Target, the hydrogenase maturation nickel metallochaperone HypA: MHDTFLNERIYEALLELCQKNKILKLNKVNIVVNMDSHISENSLREYFGERNNKIFGNWTEIIVEKQDVGKLNAVIKSIEGESSNE

Starting antibody Fv, with heavy (HC) and light (LC) chains each numbered sequentially: VH: EVQLVESGGGLVKPGGSLRLSCAASGFDFSTYIMHWVRQTPEKRLEWVATIFINPSNTYFPDSVKGRFTISRDNAKNSLYLQMNSLRAEDTAVYYCARERKDLRYIRTNVFEVWGQGTTVTVSS VL: DIVMTQTPLSLSVTPGQPASISCKSSQRYVDSDGNGEVNWYLQKPGQSPQLLIYYVSNRASGVPDRFSGSGSGTDFTLKISRVEAEDVGVYYCMQGLGPSATFGGGTKVEIK

Folding the sequences together gives this model.
Amino acid sequence: MHDTFLNERIYEALLELCQKNKILKLNKVNIVVNMDSHISENSLREYFGERNNKIFGNWTEIIVEKQDVGKLNAVIKSIEGESSNE
Amino acid sequence: EVQLVESGGGLVKPGGSLRLSCAASGFDFSTYIMHWVRQTPEKRLEWVATIFINPSNTYFPDSVKGRFTISRDNAKNSLYLQMNSLRAEDTAVYYCARERKDLRYIRTNVFEVWGQGTTVTVSS
Amino acid sequence: DIVMTQTPLSLSVTPGQPASISCKSSQRYVDSDGNGEVNWYLQKPGQSPQLLIYYVSNRASGVPDRFSGSGSGTDFTLKISRVEAEDVGVYYCMQGLGPSATFGGGTKVEIK
Repeated sequence: MHDTFLNERIYEALLELCQKNKILKLNKVNIVVNMDSHISENSLREYFGERNNKIFGNWTEIIVEKQDVGKLNAVIKSIEGESSNE
Repeated sequence: EVQLVESGGGLVKPGGSLRLSCAASGFDFSTYIMHWVRQTPEKRLEWVATIFINPSNTYFPDSVKGRFTISRDNAKNSLYLQMNSLRAEDTAVYYCARERKDLRYIRTNVFEVWGQGTTVTVSS
Repeated sequence: DIVMTQTPLSLSVTPGQPASISCKSSQRYVDSDGNGEVNWYLQKPGQSPQLLIYYVSNRASGVPDRFSGSGSGTDFTLKISRVEAEDVGVYYCMQGLGPSATFGGGTKVEIK
């Protein structure tokens, strides 16, 4: 399914971005998807909730913008979160 | 240095099976999307399989769907292609390839690193 | 389904002269410019393919600046400003849609 493909790509990239930026708790993420995408805040929240609750959860604000970014493409525009000071 | 080394090619009769392997080194294999791409005797390049970081997410073109299976063993830094019900048109050099990683711009299908290839010949 | 048509099928080039390879996609993407990401690969004699240009115009690591890519819509071009002996081989364009990828038929570049 195209939604599963893109959801998994977004999830994998977001986890690595959080790890590289030492974000332990993700407070906000802004994601851009194509105008015809079925991806929404709710679909991403459901997808992420099945996988990992340590970095994101009910507190995570997920913003999904629709723009002409190309079919099946996405952009992780920004992330904000609480980091480790270790 | 990043390296991909394929093995397991050979001569097989139509209807037979073959398992290809790709040994990866020089990078964190478990964090990359991986592919198989083949080159026919006519020198055409054809994508044949993709496996995600989550190994249950796999994709194939219609020409091989149902006959080929892609898998990975992250502990062994190895990628596999199981080819069943082989046909003459599957004759090719098979390459494994690593996708380019971009954590912010999620796009597909940039085969950034290629192995040296292994030859599969399907002939009576 | 995407068909990528490359022209010419072969080029014979005097060293130091420019070369240009065209790639046309049978479909436009649904975006502001209508096309996705076109990549270029080079396969030198006896070698595996190597990434040359990604996302239309970005040179891969280690690729000399005499290689450039451009294009929009359905029409894409690879240019070599001054062909050298090491540039001989077969050049392939490729366009992806989601998990799938479609290669052009290749353009053989040789020195005359």

All structures and binding outcomes here are predictions drawn from modelled interfaces, not measurements.

## Mutant 1

Problem: What does HC R107F, in CDR-H3, do to the starting design?

Solution: It is predicted to impair binding. HC R107 lies against target N73 and has a backbone hydrogen bond with target R9. Phenylalanine removes a charge and a flexible polar chain that may suit this polar spot, but the mutant cannot be placed reliably, so its contacts are unknown. The starting design remains the incumbent.

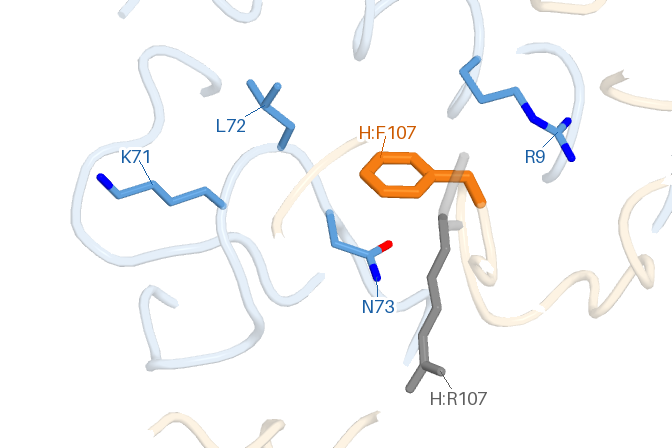
HC R107F beside target R9, L72 and N73, with the old side chain gray, the new one orange and target residues blue. Each close-up shows one of several predicted models, with close polar atoms joined by dashes; only those that persist from model to model count as bonds in the text.

## Mutant 2

Problem: How do HC T31N and I33Q in CDR-H1 fare together with HC I106K in CDR-H3?

Solution: They give a predicted loss, with no dependable pose. HC T31 and I33 only graze target E16 and R9, respectively, whereas HC I106 nestles among target R9, I10, A13, A74 and I76. Burying lysine in that largely nonpolar pocket is a plausible cost, though the three changes are not separated.

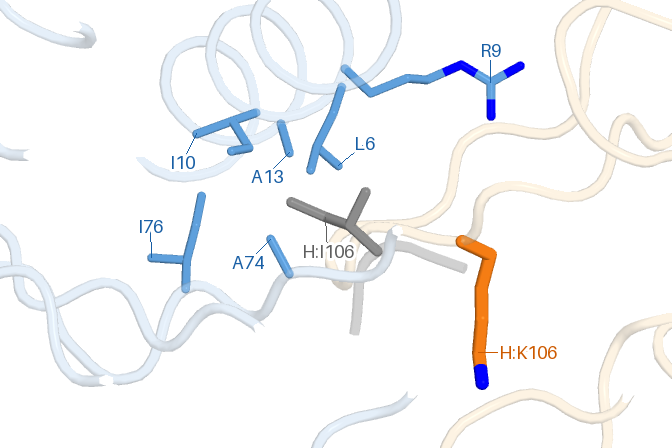
HC I106K among target R9, I10, A13, A74 and I76.

## Mutant 3

Problem: What follows from HC K101Y, in CDR-H3?

Solution: The mutant is predicted to bind worse. HC K101 rests against target E16 and forms a salt bridge with it. Where the tyrosine sits is uncertain, but a neutral ring cannot supply that charge pairing, which probably explains the result.

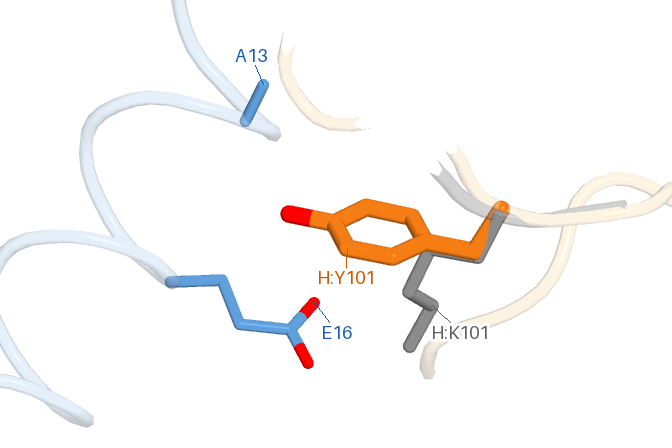
HC K101Y laid onto the incumbent's pose, near target A13 and E16.

## Mutant 4

Problem: How does exchanging rings in CDR-H2, with HC Y59H, affect the design?

Solution: The modelled interface deteriorates. HC Y59 leans on target F5, and the smaller, more polar histidine may be a poorer partner for that phenyl ring. No trustworthy pose is available to check this.

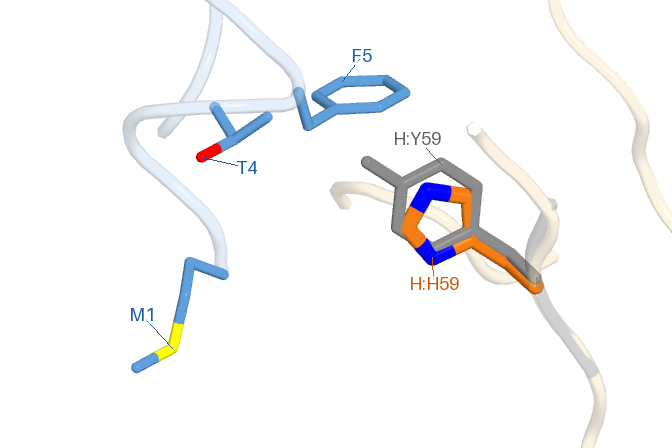
HC Y59H laid onto the incumbent's pose, near target M1, T4 and F5.

## Mutant 5

Problem: What happens when HC I106L moves a side-chain branch in CDR-H3?

Solution: The modelled interface improves, and this mutant becomes the incumbent. Leucine keeps the contacts with target I10, A74 and I76 and the main-chain hydrogen bond to A74. It trades packing against target R9 and A13 for contact with V75 and backbone hydrogen bonds with R9 and N73.

Nearby, HC L103 leaves target E16 and K20 and takes over the main-chain bond to target I76 from HC Q104's predecessor, R104. Since the two isomers are similarly nonpolar, shape is the likely cause.

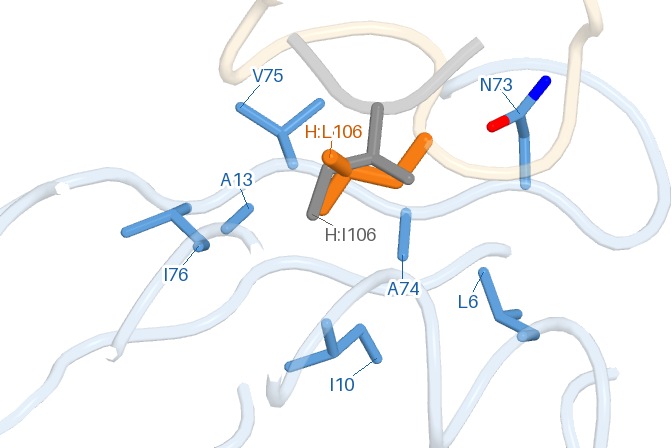
HC I106L among target I10, A13, N73, A74, V75 and I76.

## Mutant 6

Problem: What does adding a small side chain to CDR-L3, with LC G98S, do?

Solution: It is predicted to improve binding and is carried forward. Glycine brushes target F5, while serine brushes target M1, F5, R9 and L72. The pose shifts: HC L103 gains packing against target A13 and E16, and HC N54 against E8, while HC F52 loses target E8 and E12 and HC I53 loses a backbone hydrogen bond with E12. Any benefit may come from this repositioning, since serine makes no firm contact itself.

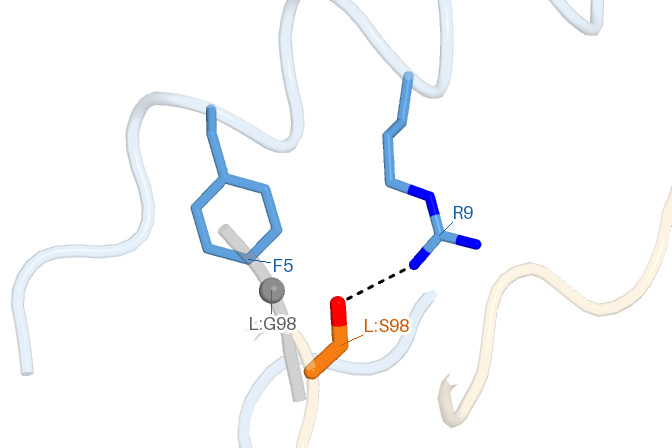
LC G98S near target F5 and R9.

## Mutant 7

Problem: How does HC T31Y, in CDR-H1, compare with the incumbent?

Solution: It is predicted to bind far worse. HC T31 just reaches target E16. A bulky ring may not fit beside the target helix, although without a reliable pose, crowding is only an inference.

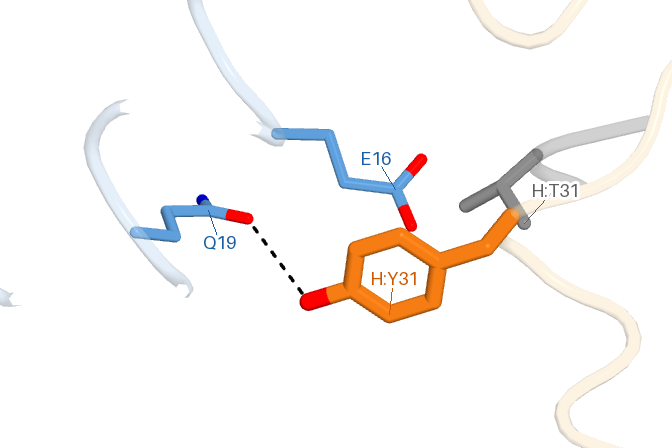
HC T31Y near target E16 and Q19.

## Mutant 8

Problem: What does an aliphatic side chain do in CDR-H2, as HC Y59L?

Solution: The result is a large predicted loss, and the complex has no settled arrangement. With histidine also disfavored, tyrosine seems preferred next to target F5. Yet HC Y59 touches F5 only lightly in the incumbent, so the contacts do not explain the size of the drop.

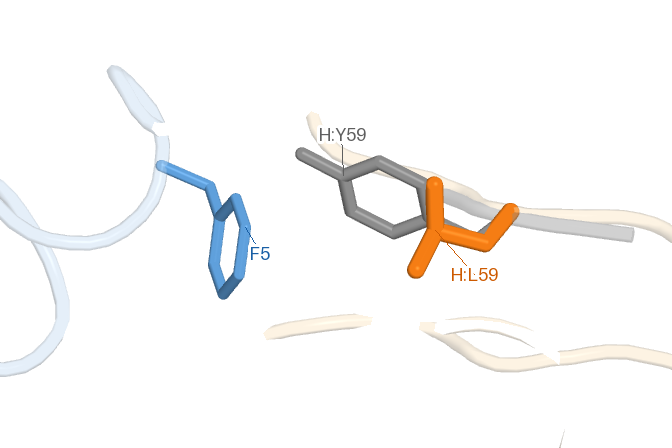
HC Y59L laid onto the incumbent's pose, beside target F5.

## Mutant 9

Problem: What comes of combining HC K101D and T108Q in CDR-H3 with LC D31Y in CDR-L1?

Solution: The modelled interface deteriorates sharply, leaving the pose uncertain. HC K101D replaces the salt-bridge partner of target E16 with a like charge. HC T108 only skims target N73, and LC D31 skims target D68 and K71. Charge repulsion is a reasonable suspect, but either of the larger side chains could contribute.

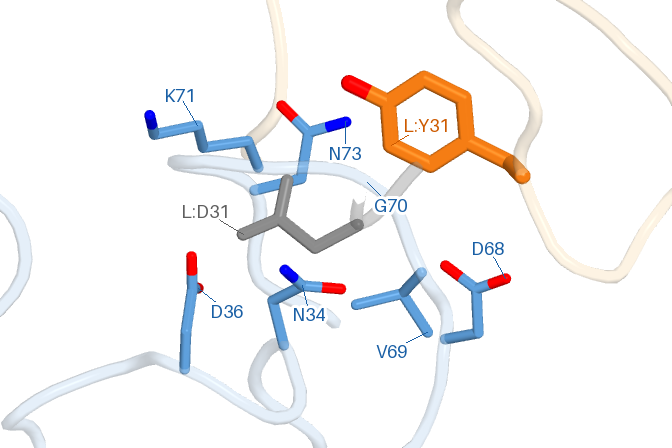
LC D31Y laid onto the incumbent's pose, near target D68, G70, K71 and N73.

## Mutant 10

Problem: What comes of combining HC I53Q in CDR-H2 with HC R104Q and T108P in CDR-H3?

Solution: This is a predicted gain, and all three changes enter the incumbent. HC Q53 still meets target E12, now with a polar side chain. HC Q104 holds the main-chain bond to target I76 but lacks arginine's additional hydrogen bonds to the backbone of I76 and K77. HC P108 presses against target R9 and L72, where threonine merely skimmed N73.

As the pose shifts, HC F52 regains target E8, HC N54 loses it, and HC L106 and R107 give up contacts with target R9. No single change can take the credit.

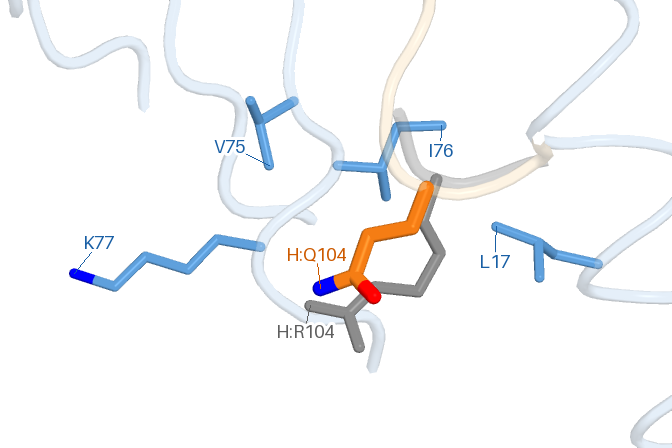
HC R104Q near target L17, V75, I76 and K77.

## Mutant 11

Problem: How does the design respond to a shorter CDR-H3 side chain, with HC L106V?

Solution: It is predicted to bind worse. Valine retains the main-chain bond and packing with target A74 and touches R9, but loses I10, A13 and I76. It appears too short to span the pocket between the target's helix and strand.

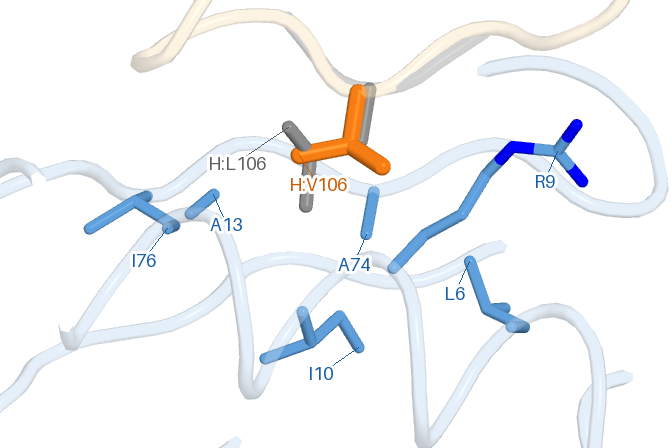
HC L106V among target R9, I10, A13, A74 and I76.

## Mutant 12

Problem: What is the effect of HC Q53Y, in CDR-H2?

Solution: Predicted binding is essentially unchanged, so the incumbent stays. Tyrosine keeps the contact with target E12 and adds packing and a backbone hydrogen bond with target E8. Extra contacts do not necessarily make a better design.

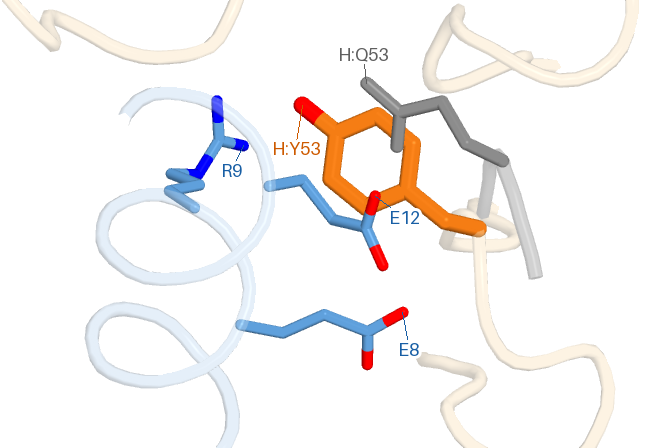
HC Q53Y near target E8, R9 and E12.

## Mutant 13

Problem: And what of leucine at the same position, HC Q53L?

Solution: The change is predicted to impair binding. Leucine still lies against target E12. Elsewhere, HC R107 recovers its backbone hydrogen bond with target R9 and LC Y29 reaches target K71, while HC P108 loses R9. Glutamine and tyrosine both carry a polar group, which may suit the acidic neighbor better than pure hydrocarbon does.

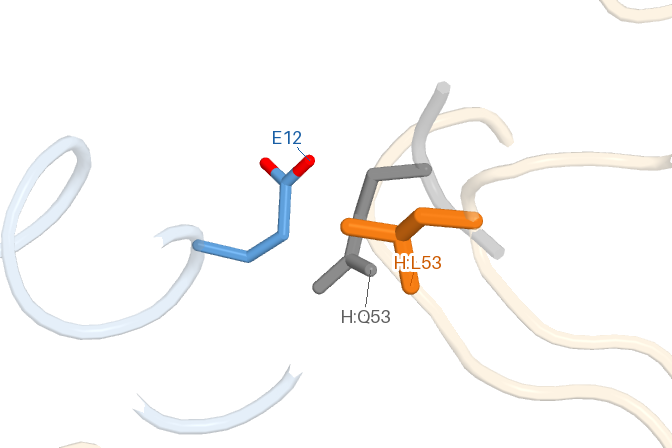
HC Q53L beside target E12.

## Mutant 14

Problem: How does HC Q104M, in CDR-H3, fare?

Solution: The modelled interface holds about level, and glutamine is retained. Both residues bond to target I76 through the main chain, which probably explains the tolerance. LC S32 also gains hydrogen bonding to target D68, without a net predicted benefit.

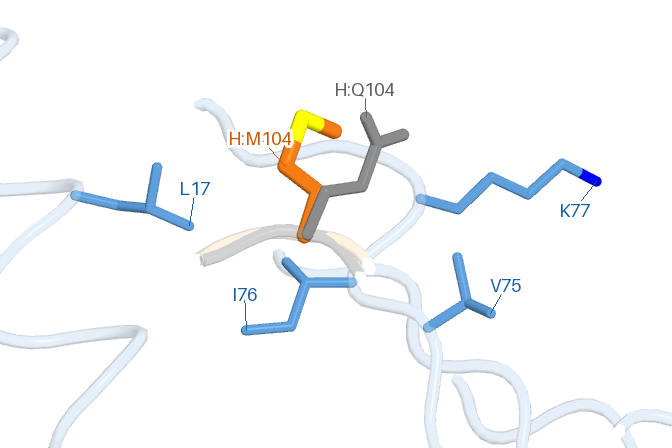
HC Q104M near target L17, V75, I76 and K77.

## Mutant 15

Problem: What do HC T31I in CDR-H1, HC Y105E in CDR-H3 and LC E37K in CDR-L1 do together?

Solution: They bring a large predicted loss. HC I31 touches target E16, as threonine does in the incumbent. HC E105 gives up tyrosine's packing against target V75 and only grazes A74 and V75. LC K37 loses glutamate's hydrogen bond to target N73, instead bonding to the backbone of K71 and lying against L72. Losing the nonpolar cover and the N73 bond could both matter, but neither is isolated.

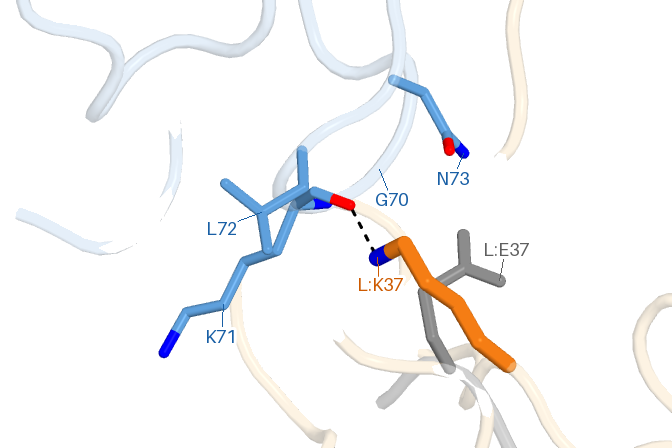
LC E37K near target G70, K71, L72 and N73.

## Mutant 16

Problem: How does the incumbent respond to HC Q53D in CDR-H2, LC Y29F in CDR-L1 and LC P99F in CDR-L3?

Solution: The modelled interface deteriorates. HC D53 nearly loses touch with target E12, perhaps because both are acidic. Neither ring at LC 29 makes a steady target contact, while LC F99 keeps proline's contact with target F5 and adds M1.

The pose also moves: HC N54 and Q104 gain hydrogen bonds, HC F52 loses target E8, and HC L106 replaces HC P108 against target R9. The cause cannot be pinned on one change.

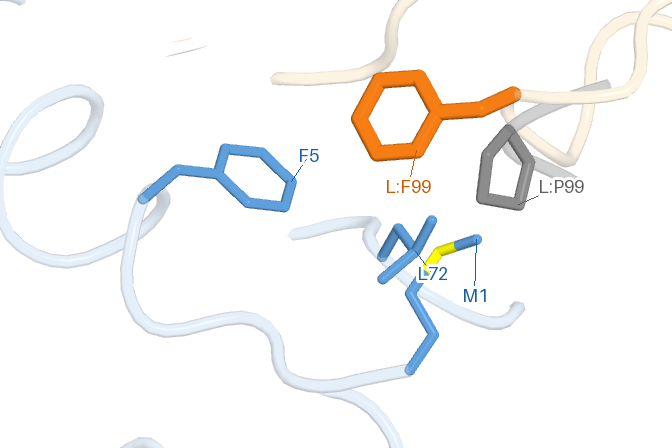
LC P99F near target M1, F5 and L72, with the old binder laid onto the new pose.

## Mutant 17

Problem: What happens when LC S98G returns glycine to CDR-L3?

Solution: The mutant is predicted to bind better and becomes the incumbent. Serine's faint contact with target L72 gives way to faint contacts with target H2 and F5, and HC P108 loses its packing against target R9. These contacts do not explain the gain. Because the opposite change is favored in mutant 6, the preference may depend on the HC changes adopted in between.

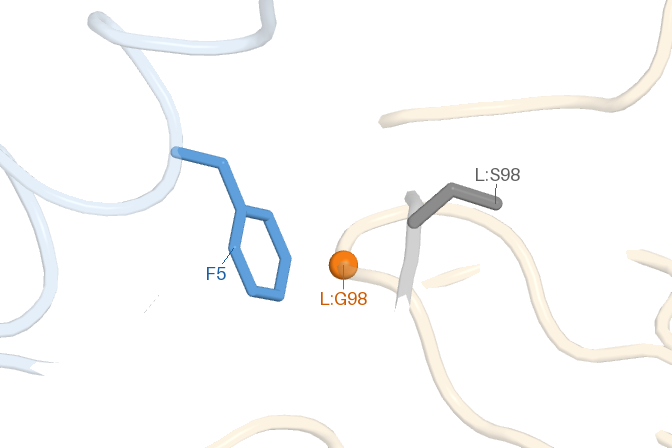
LC S98G near target F5, with the old binder laid onto the new pose.

## Mutant 18

Problem: What results from HC T31D in CDR-H1, HC N54P in CDR-H2 and LC V30A in CDR-L1?

Solution: The combination is a predicted loss, so the incumbent stands. HC D31 puts a negative charge close to target E16, where threonine packs without repulsion. HC P54 keeps a light touch on target E12 but not E8, and LC 30 has no steady target contact either way. HC Y59 gains a hydrogen bond to target E8 and LC D31 meets target D68. The like charges may outweigh these additions, though the other changes could share the blame.

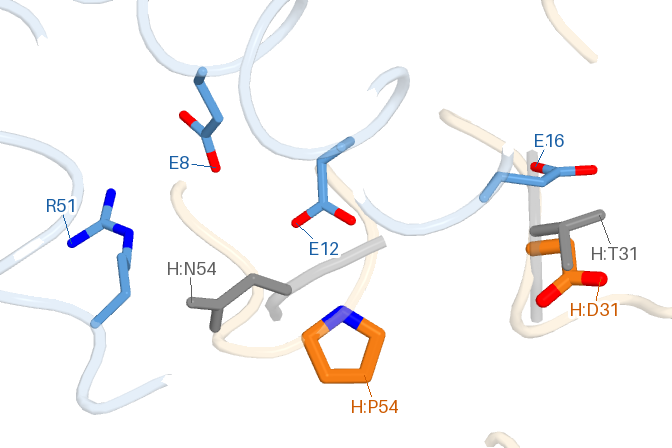
HC T31D and N54P near target E8, E12, E16 and R51.

## The resulting design

The best design is mutant 17, which carries HC I53Q, R104Q, I106L and T108P. It is predicted to bind far better than the start, and its interface is modelled with confidence.

Its sequence: VH: EVQLVESGGGLVKPGGSLRLSCAASGFDFSTYIMHWVRQTPEKRLEWVATIFQNPSNTYFPDSVKGRFTISRDNAKNSLYLQMNSLRAEDTAVYYCARERKDLQYLRPNVFEVWGQGTTVTVSS VL: DIVMTQTPLSLSVTPGQPASISCKSSQRYVDSDGNGEVNWYLQKPGQSPQLLIYYVSNRASGVPDRFSGSGSGTDFTLKISRVEAEDVGVYYCMQGLGPSATFGGGTKVEIK

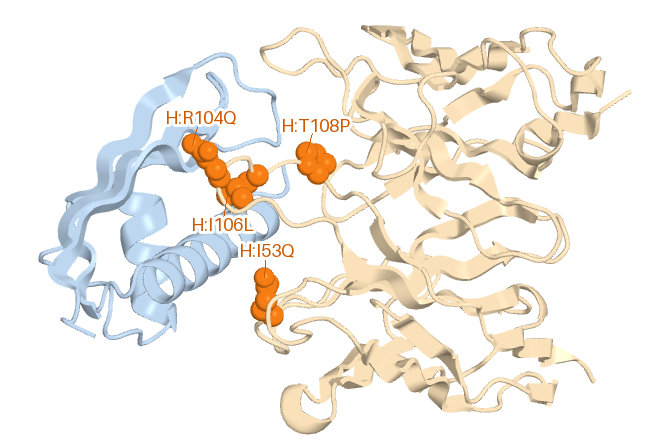
The whole final complex, with the target pale blue, the binder pale orange and side chains that differ from the start as orange spheres.

## What HypA wants from a binder

The predictions favor a CDR-H3 that bridges the target's helix and strand. Leucine is the best residue tried at HC 106, filling the pocket of target I10, A13, A74 and I76, with HC L103 and Y105 packing alongside. Main-chain bonds join HC 104 to target I76 and HC 106 to target A74, and HC 104 accepts glutamine or methionine. HC E99 and K101 pair with the opposite charges of target R9 and E16.

Around this core, the favored model sets HC F52, HC Y59 and LC P99 against target F5, HC P108 against target L72, and HC R107 and LC E37 against target N73. The predictions prefer a neutral side chain with a polar group at HC 53 and the small threonine at HC 31, while the choice at LC 98 seems to depend on context.

They disfavor shortening HC 106, putting a bulky ring at HC 31, replacing HC K101 or R107 with aromatics, and swapping HC Y59 for histidine or leucine. Less directly, the combined changes argue against a charge in the nonpolar pocket and against acidic side chains facing target E12 or E16.